Client: The site I care about, on a Rieske 2Fe-2S domain-containing protein from Rhabdothermincola, mixes nonpolar side chains with acidic and basic ones along its strands and loops. How does a nanobody cover the greasy parts without leaving charges stranded?
The target, possibly one domain of the protein, is: MGWTPVARSETVEPGAVVEITLDGREVVLWRGRSGVICVMDARCPHQWSPLGAEGRVDGDELVCTAHFWRFDREGCGTKVTVLGRRDPKADIRVHPSRERDGVVEVLLGTAQLEGPPQAEGGVAR
My starting nanobody is: DVQLQESGGGLVQAGGSLRLSCAASGSIDRFYEIGWWRQAPGKEREFVARIFAGGKTQLADSVKGRFTISIDSAENTLALQMNRLKPEDTAVYYCFAYDGRSYWGQGTQVTVSS

Structure prediction before any mutation:
């Protein structure tokens, strides 16, 4: 069953972003308006910003406040113009997660945390 | 390739109001962030206000409740309404825009007399 208990559900309140280390991997736990738990890599793919410190929840998205990239619960990255157009950006890795009996569990598999994105991803657009 | 031009600066008595405008040569819908910074003599440039993410706004604590930022998409302009002006608001005000590259205007002087 590879599900690992990682936090009590009550520690991840709506709007909270909680950074933890799982088996040497840094991840963030958060939930938006839906109340559904989401577990992502702790580093924004744009410029490796730490989402534990720089991430903010807005609706059902996690926003990296360094350059305001947004990630939905599936990890799909976007950036929004001043008039509301959504431009696609790089995705962030999502780790399978669930809640059982007041405990957040994460399915740890072969997923690996890597270094910062390649140099071409350093252009903030 | 994008030019930003500020207007509306001037001299005003404390407690007065001014409205700054910034005209962009390209479509304003290309930007992820657009806003205002200011710089007083001998000081570092500081954030005043910005618009981002579909019209969300952020204002510096020092201007909250007194300044309002807006976009007129039909006129392709950014505006800053400044009310209840104080002598410490005296500065050159710069329009700023970001689409992956940063663009700055040349600035407009605002002087608030006591």
């Amino acid at each position: 069953m590879g599900w690992t208990p990682v936090a009590r559900s009550e520690t991840v309140e709506p709007g909270a972003v909680v950074e933890i280390t799982l088996d040497g991997r840094e991840v963030v736990l958060w939930r938006g308006r839906s109340g559904v738990i989401c577990v992502m890599d702790a580093r924004c793919p744009h410029q490796w910003s730490p989402l534990g410190a720089e991430g903010r929840v807005d609706g059902d998205e996690l926003v990296c406040t360094a350059h305001f990239w947004r990630f939905d619960r599936e990890g799909c990255g976007t950036k929004v113009t001043v008039l509301g157009r959504r431009d696609p950006k790089a995705d962030i890795r999502v780790h399978p997660s669930r809640e059982r009996d007041g405990v957040v569990e994460v399915l740890l598999g072969t997923a690996q945390l890597e270094g910062p994105p390649q140099a071409e991803g350093g252009v903030a657009r | 390739d994008v030019q930003l031009q500020e207007s509306g600066g001037g001299l005003v008595q404390a407690g007065g109001s001014l409205r700054l405008s910034c005209a962009a040569s390209g479509s304003i819908d290309r930007f992820y962030e657009i806003g205002w910074w200011r710089q007083a003599p001998g000081k570092e440039r500081e954030f005043v206000a910005r618009i981002f993410a579909g019209g969300k706004t952020q204002l510096a604590d020092s201007v909250k409740g007194r300044f309002t930022i807006s976009i007129d998409s039909a006129e392709n302009t950014l505006a800053l309404q400044m009310n209840r002006l104080k002598p410490e608001d005296t500065a050159v005000y710069y329009c700023f825009a970001y689409d992956g590259r940063s663009y700055w205007g040349q600035g407009t002087q605002v002087t608030v007399s006591s």

Consultant: It has to match shape, charge and hydrogen bonding together. Every structure and every effect on binding here is computed, with none measured. Numbering runs sequentially along each chain, without an antibody scheme.

At the start, the binder's CDR1 lies against the target's stretch from Lys79 to Asp87. CDR2 forms backbone hydrogen bonds to the same stretch and reaches target Phe68 and Asp58, while framework Ile71 rests on target Val82 and Leu83. Each edit is made in the binder and compared with the current lead, initially your starting design.

Client: What does Phe31His do in CDR1?

Consultant: It is predicted to be neutral. Both residues form a backbone-to-backbone hydrogen bond with target Val82, which needs no particular side chain. The lead keeps Phe31.

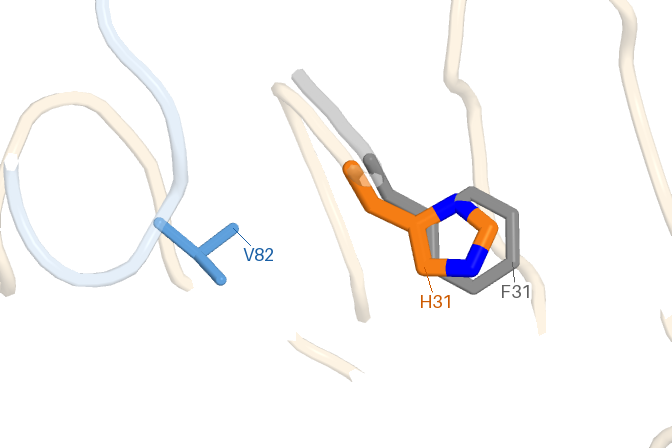
Phe31His beside target Val82, with the old side chain gray, the new one orange and target residues blue. These views use one predicted model apiece and draw its polar contacts as dashes; the text counts only contacts that most of the models share.

Client: And Gly100Ser, in CDR3?

Consultant: Predicted binding is essentially unchanged. Glycine only grazes Ala124 and Arg125 at the target's C-terminus, and serine finds no lasting partner. Little is lost or gained, so Gly100 stays.

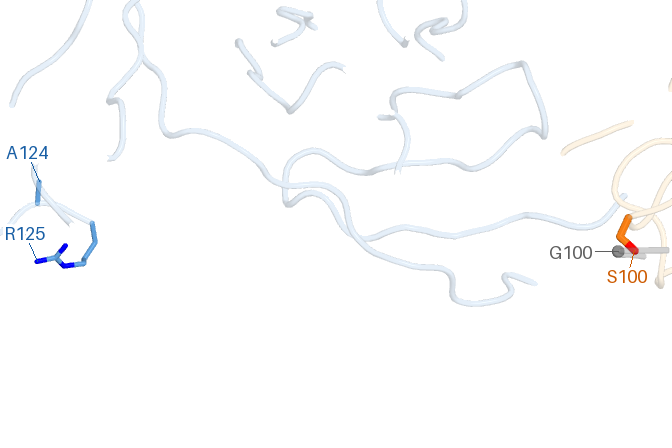
Gly100Ser with target Ala124 and Arg125.

Client: What about Tyr32Gln, back in CDR1?

Consultant: Predicted binding is far weaker. Tyr32 lies against target Lys79, Val80, Thr81 and Asp87, and hydrogen-bonds to Asp87. With glutamine, the binder has no reliable placement. Glutamine can hydrogen-bond too, so the missing ingredient is probably the broad ring. Tyr32 is retained.

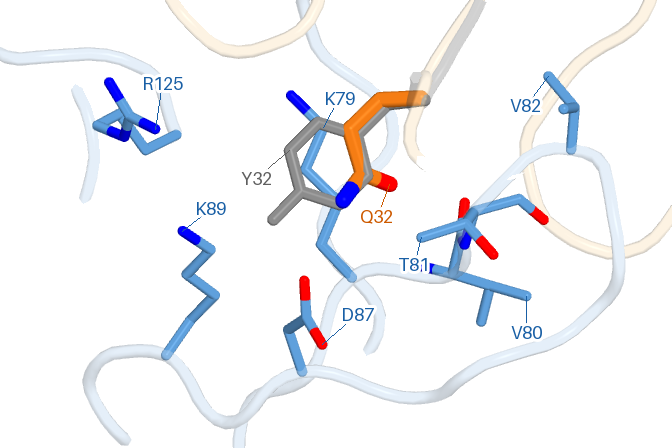
Tyr32Gln, overlaid on the earlier design's pose, with target Lys79, Val80, Thr81, Val82, Asp87, Lys89 and Arg125.

Client: How does Phe31Leu fare?

Consultant: The modelled interaction holds about level. The backbone bond to target Val82 survives, and binder Ile28 now settles against that valine, without evident benefit. The edit is not adopted.

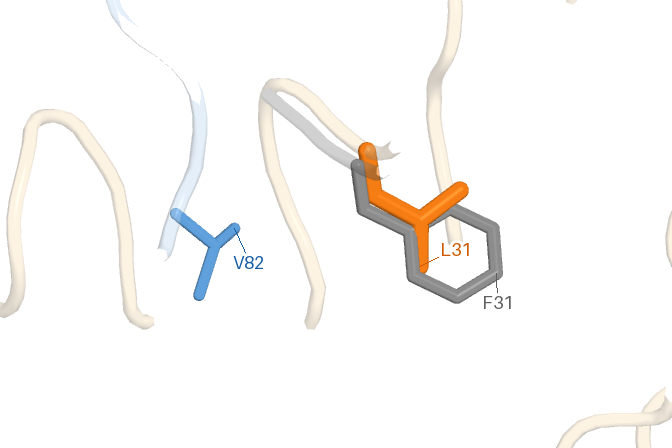
Phe31Leu next to target Val82.

Client: Suppose the step is Tyr32Lys?

Consultant: That is predicted to destabilize the complex severely, and no trustworthy pose emerges. Lysine might in principle pair with target Asp87, but it gives up the ring's flat packing surface and would bring a positive charge near target Lys79 and Lys89. Since uncharged glutamine fares as poorly, ring loss is the simpler inference. Tyrosine stays.

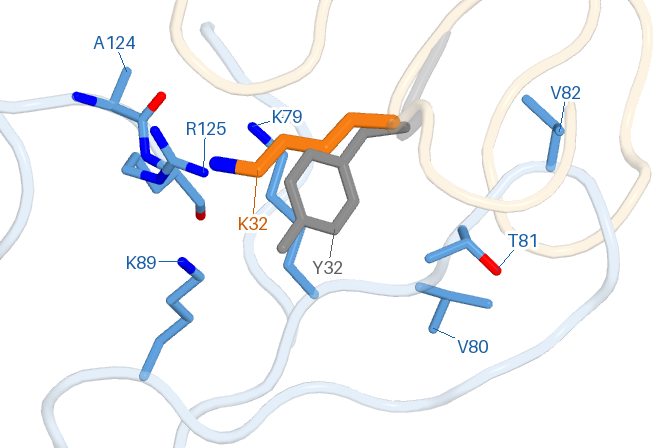
Tyr32Lys, overlaid on the earlier design's pose, with target Lys79, Val80, Thr81, Val82, Lys89, Ala124 and Arg125.

Client: In CDR2, what comes of Phe52Tyr?

Consultant: Predicted binding hardly moves. Either ring just brushes target Val82, and the added hydroxyl picks up no hydrogen bond. Phe52 remains.

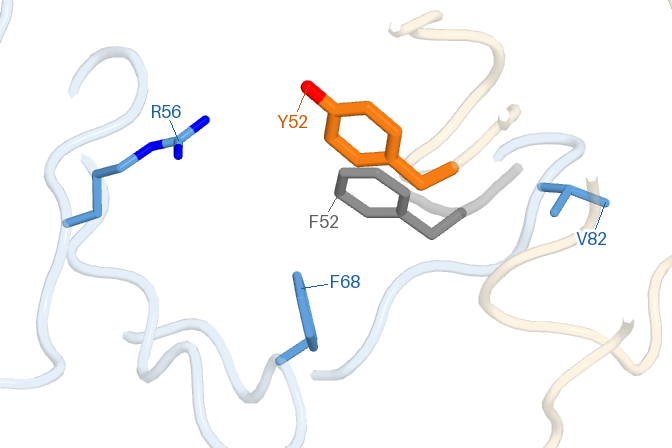
Phe52Tyr with target Arg56, Phe68 and Val82.

Client: And Ile28Val in CDR1?

Consultant: The prediction is neutral. Isoleucine and valine both sit at the fringe of target Val82 and Leu83, so trimming one carbon seems to remove little useful packing. The lead is unchanged.

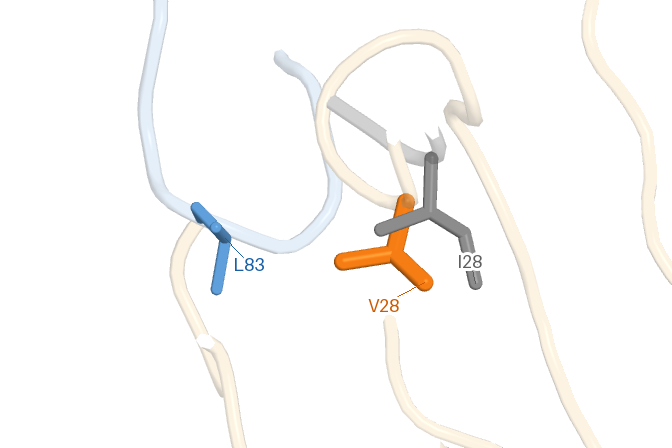
Ile28Val near target Leu83.

Client: What happens with Asp99Phe in CDR3?

Consultant: It is predicted to be deleterious. Asp99 has no persistent contact with the target, yet the phenylalanine variant cannot be placed with confidence. The contacts don't explain this, though the aspartate might support the loop's shape or suit the target's basic surface. Asp99 is kept.

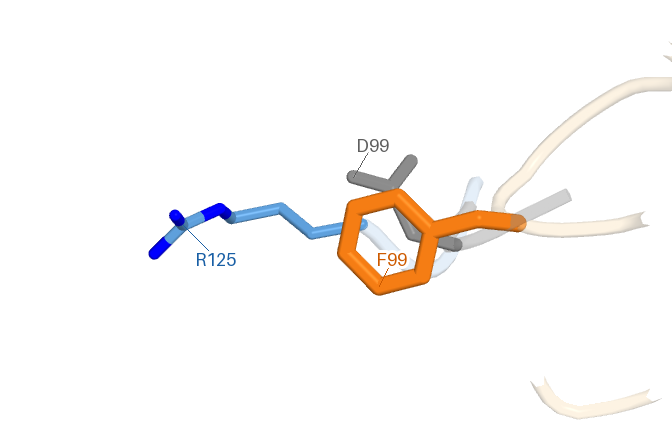
Asp99Phe with target Arg125.

Client: How about Lys56Thr in CDR2?

Consultant: The modelled interaction is about as strong as before. Lysine's salt bridge to target Asp58 disappears, threonine makes no stable contact, and binder Ile34 slips off target Val82. That ion pair apparently contributes little, as is common when water competes for the charges. Lys56 stays in the lead.

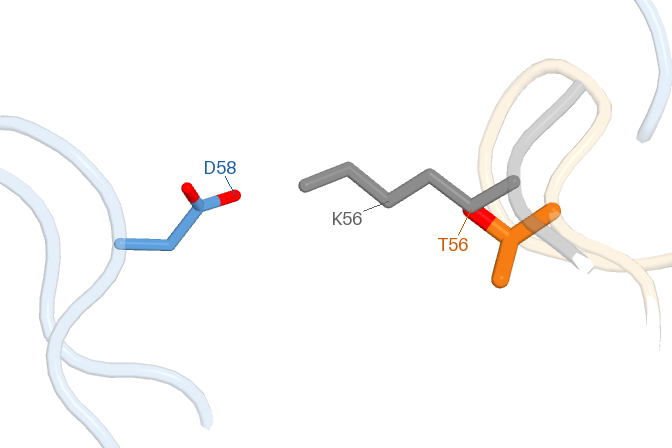
Lys56Thr with target Asp58.

Client: What does Tyr98Asp do in CDR3?

Consultant: The modelled interaction gets stronger. Tyrosine only skims target His67 and Lys79, whereas aspartate forms a salt bridge with target Arg125. Trading a little-used ring for a complementary charge plausibly accounts for the gain, although chain ends are often mobile. The Asp98 design becomes the current lead.

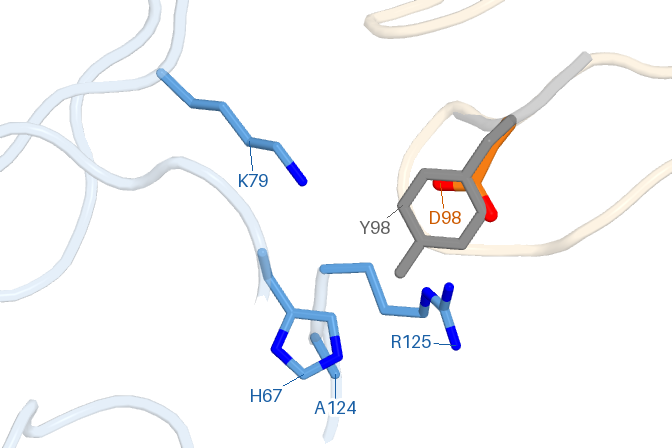
Tyr98Asp with target His67, Lys79, Ala124 and Arg125.

Client: On that lead, what about Phe31Gln?

Consultant: No real change in binding is predicted. Glutamine keeps the same main-chain hydrogen bond to target Val82, so even a polar, nonaromatic side chain is tolerated. It is not carried forward.

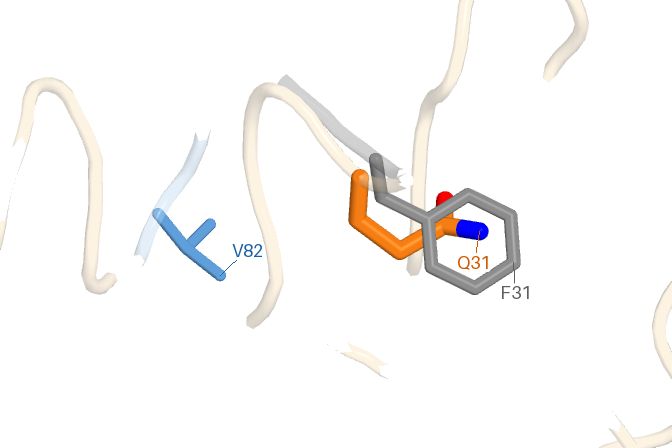
Phe31Gln beside target Val82.

Client: And Ala53Glu in CDR2?

Consultant: This is predicted to stabilize the complex. Alanine makes only glancing contact with target Val80 and Thr81. Glutamate reaches target Arg70 and forms a salt bridge, so its length and negative charge probably both help. Glu53 joins Asp98 in the current lead.

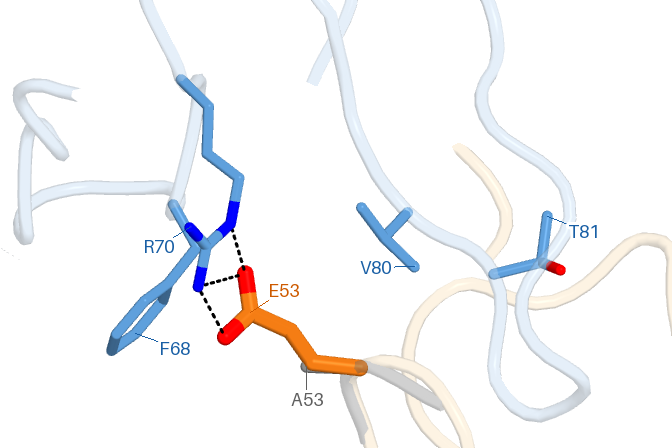
Ala53Glu with target Phe68, Arg70, Val80 and Thr81.

Client: What is the outcome of Tyr32Trp?

Consultant: Predicted binding is weaker. In this lead, tyrosine hydrogen-bonds to both Asp87 and Lys89 of the target. Tryptophan keeps the Asp87 bond and still rests on target Lys79 and Thr81, but it merely leans against Lys89 and loses the packing with Val80 and Asp87.

The penalty is milder than with glutamine or lysine, which suggests that a ring does part of the job. Tyrosine seems to add the right shape and a hydroxyl that both donates and accepts hydrogen bonds, and it stays.

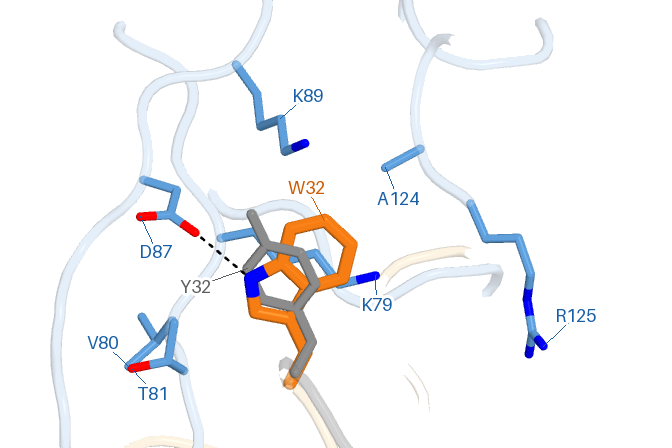
Tyr32Trp with target Lys79, Val80, Thr81, Asp87, Lys89, Ala124 and Arg125.

Client: Where does Phe31Val come out?

Consultant: It is predicted to be neutral. Valine preserves the backbone bond to target Val82 and also nestles against that residue, to no apparent advantage. Every variant tried here fits the idea that the main chain does the work. Phe31 remains.

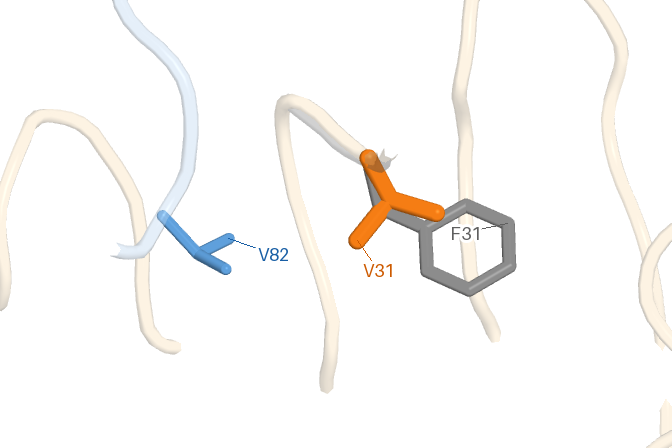
Phe31Val next to target Val82.

Client: What about Asp29Leu in CDR1?

Consultant: The modelled interaction gets weaker. Asp29 lies against target Leu83 and has a backbone hydrogen bond with target Arg85. Leucine keeps only the Leu83 contact, and binder Ile71 loses its own hold on Leu83. A purely nonpolar side chain may suit this partly polar spot poorly, so Asp29 is retained.

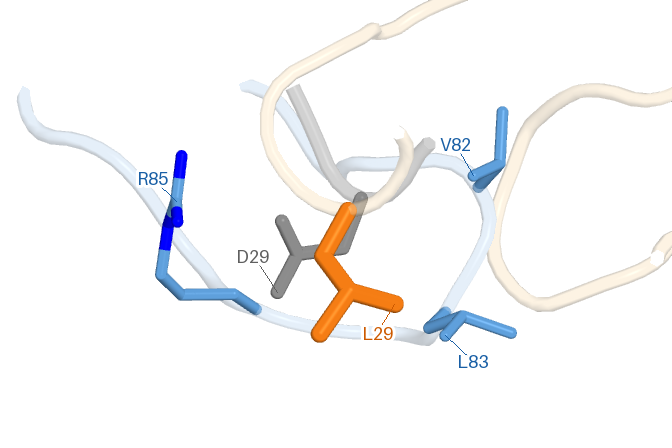
Asp29Leu with target Val82, Leu83 and Arg85.

Client: And Gly54Trp in CDR2?

Consultant: Predicted binding is stronger. Glycine offers just a backbone hydrogen bond to target Thr81. Tryptophan preserves it and spreads its ring across target Arg70, Val80, Gly84 and Arg86, while binder Ile51 comes to rest on target Val82. An indole suits both nonpolar surface and the flat charged ends of arginines, so it probably fills unused space well. Trp54 enters the current lead.

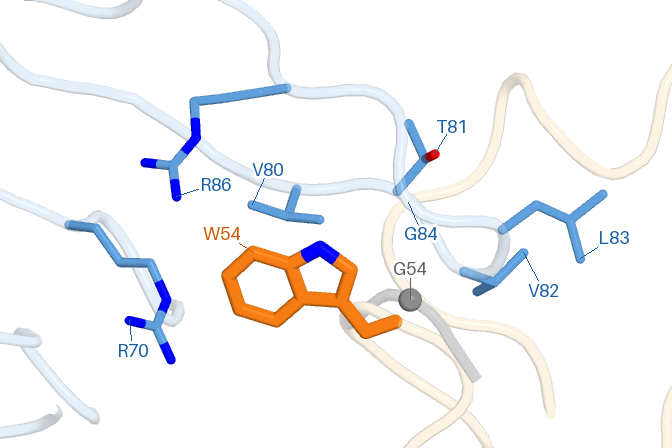
Gly54Trp with target Arg70, Val80, Thr81, Val82, Leu83, Gly84 and Arg86.

Client: What does Asp29His do there?

Consultant: Predicted binding stays about the same. Histidine still touches target Leu83 but drops the hydrogen bonds that Asp29 makes in this lead with target Thr81, Leu83 and Arg85. Binder Ile71 leaves target Val82 and Leu83, while binder Phe96 gains contact with target Arg125.

Lost hydrogen bonds alone therefore cannot explain the leucine result. Histidine's polarity, the new contact or the presence of Trp54 may cushion the change, and the comparison cannot separate them. Asp29 stays.

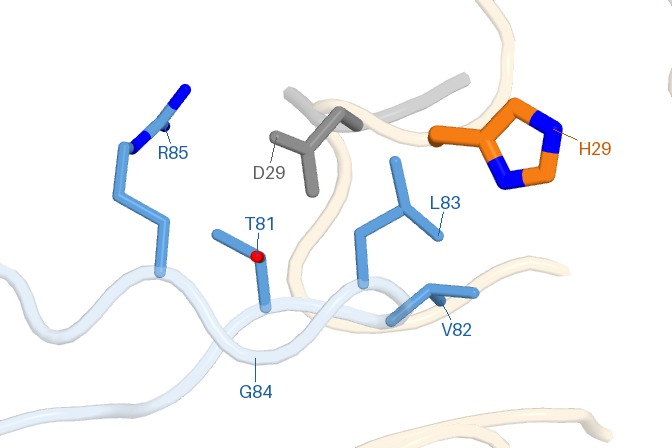
Asp29His with target Thr81, Val82, Leu83, Gly84 and Arg85.

Client: How does Ile28Met fare?

Consultant: The modelled interaction is neither stronger nor weaker to any clear degree. Methionine, like isoleucine, scarcely reaches target Val82 and Leu83. Binder Asp29 loses its bond to the Leu83 backbone and binder Ile71 its packing on that residue, at no evident cost. Ile28 is kept.

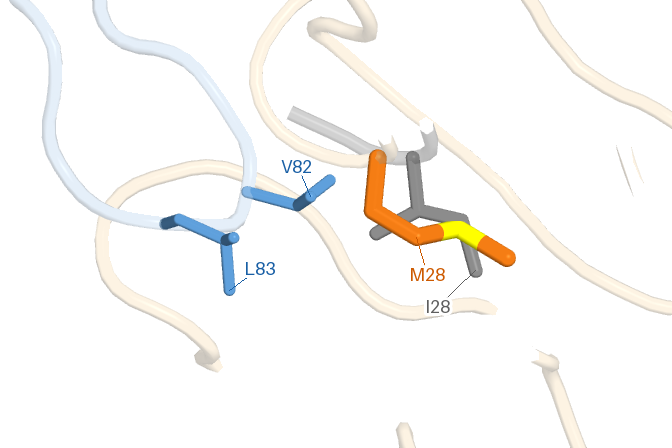
Ile28Met near target Val82 and Leu83.

Client: Which design is best overall?

Consultant: The one carrying Tyr98Asp, Ala53Glu and Gly54Trp. Its predicted binding is far stronger than that of the start, although confidence in the modelled interface is only moderate.
Its sequence is: DVQLQESGGGLVQAGGSLRLSCAASGSIDRFYEIGWWRQAPGKEREFVARIFEWGKTQLADSVKGRFTISIDSAENTLALQMNRLKPEDTAVYYCFADDGRSYWGQGTQVTVSS

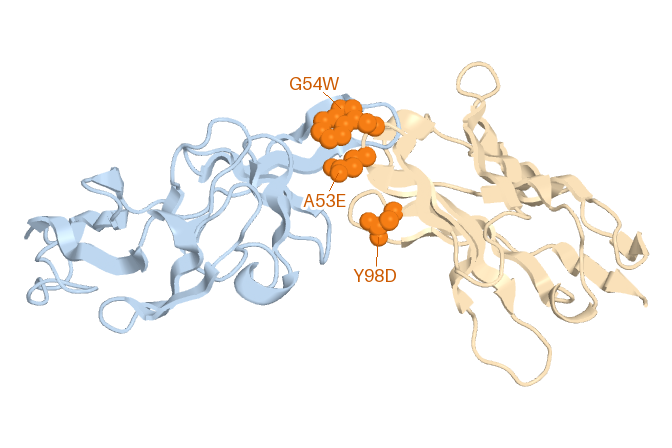
The whole final complex, with the target pale blue, the binder pale orange and side chains that differ from the start as orange spheres.

Client: So what does this target want from a binder?

Consultant: The predictions favor a binder that grips the target's Lys79 to Lys89 stretch, with backbone hydrogen bonds from binder positions 31, 54 and 55 to target Thr81 and Val82. Binder Ile51 and Ile71 add nonpolar cover at target Val82, and binder Phe52 at target Phe68. Around that frame, they favor tyrosine at binder position 32, bonded to target Asp87 and Lys89, and a large aromatic at 54, covering target Val80 and the neighboring arginines.

They also favor acids facing the target's basic residues. Binder Glu53 pairs with target Arg70, despite lying near target Asp58. Binder Asp98 is favored too, but its bridge to target Arg125 is not among the final model's contacts, so that explanation is less secure. Binder position 29 appears to prefer a polar residue, while 28, 31, 52, 56 and 100 tolerate the edits tried without predicted gain.

The things to avoid, on these predictions, are replacing binder Tyr32, above all with a nonaromatic residue, and exchanging binder Asp29 or Asp99 for a greasy side chain.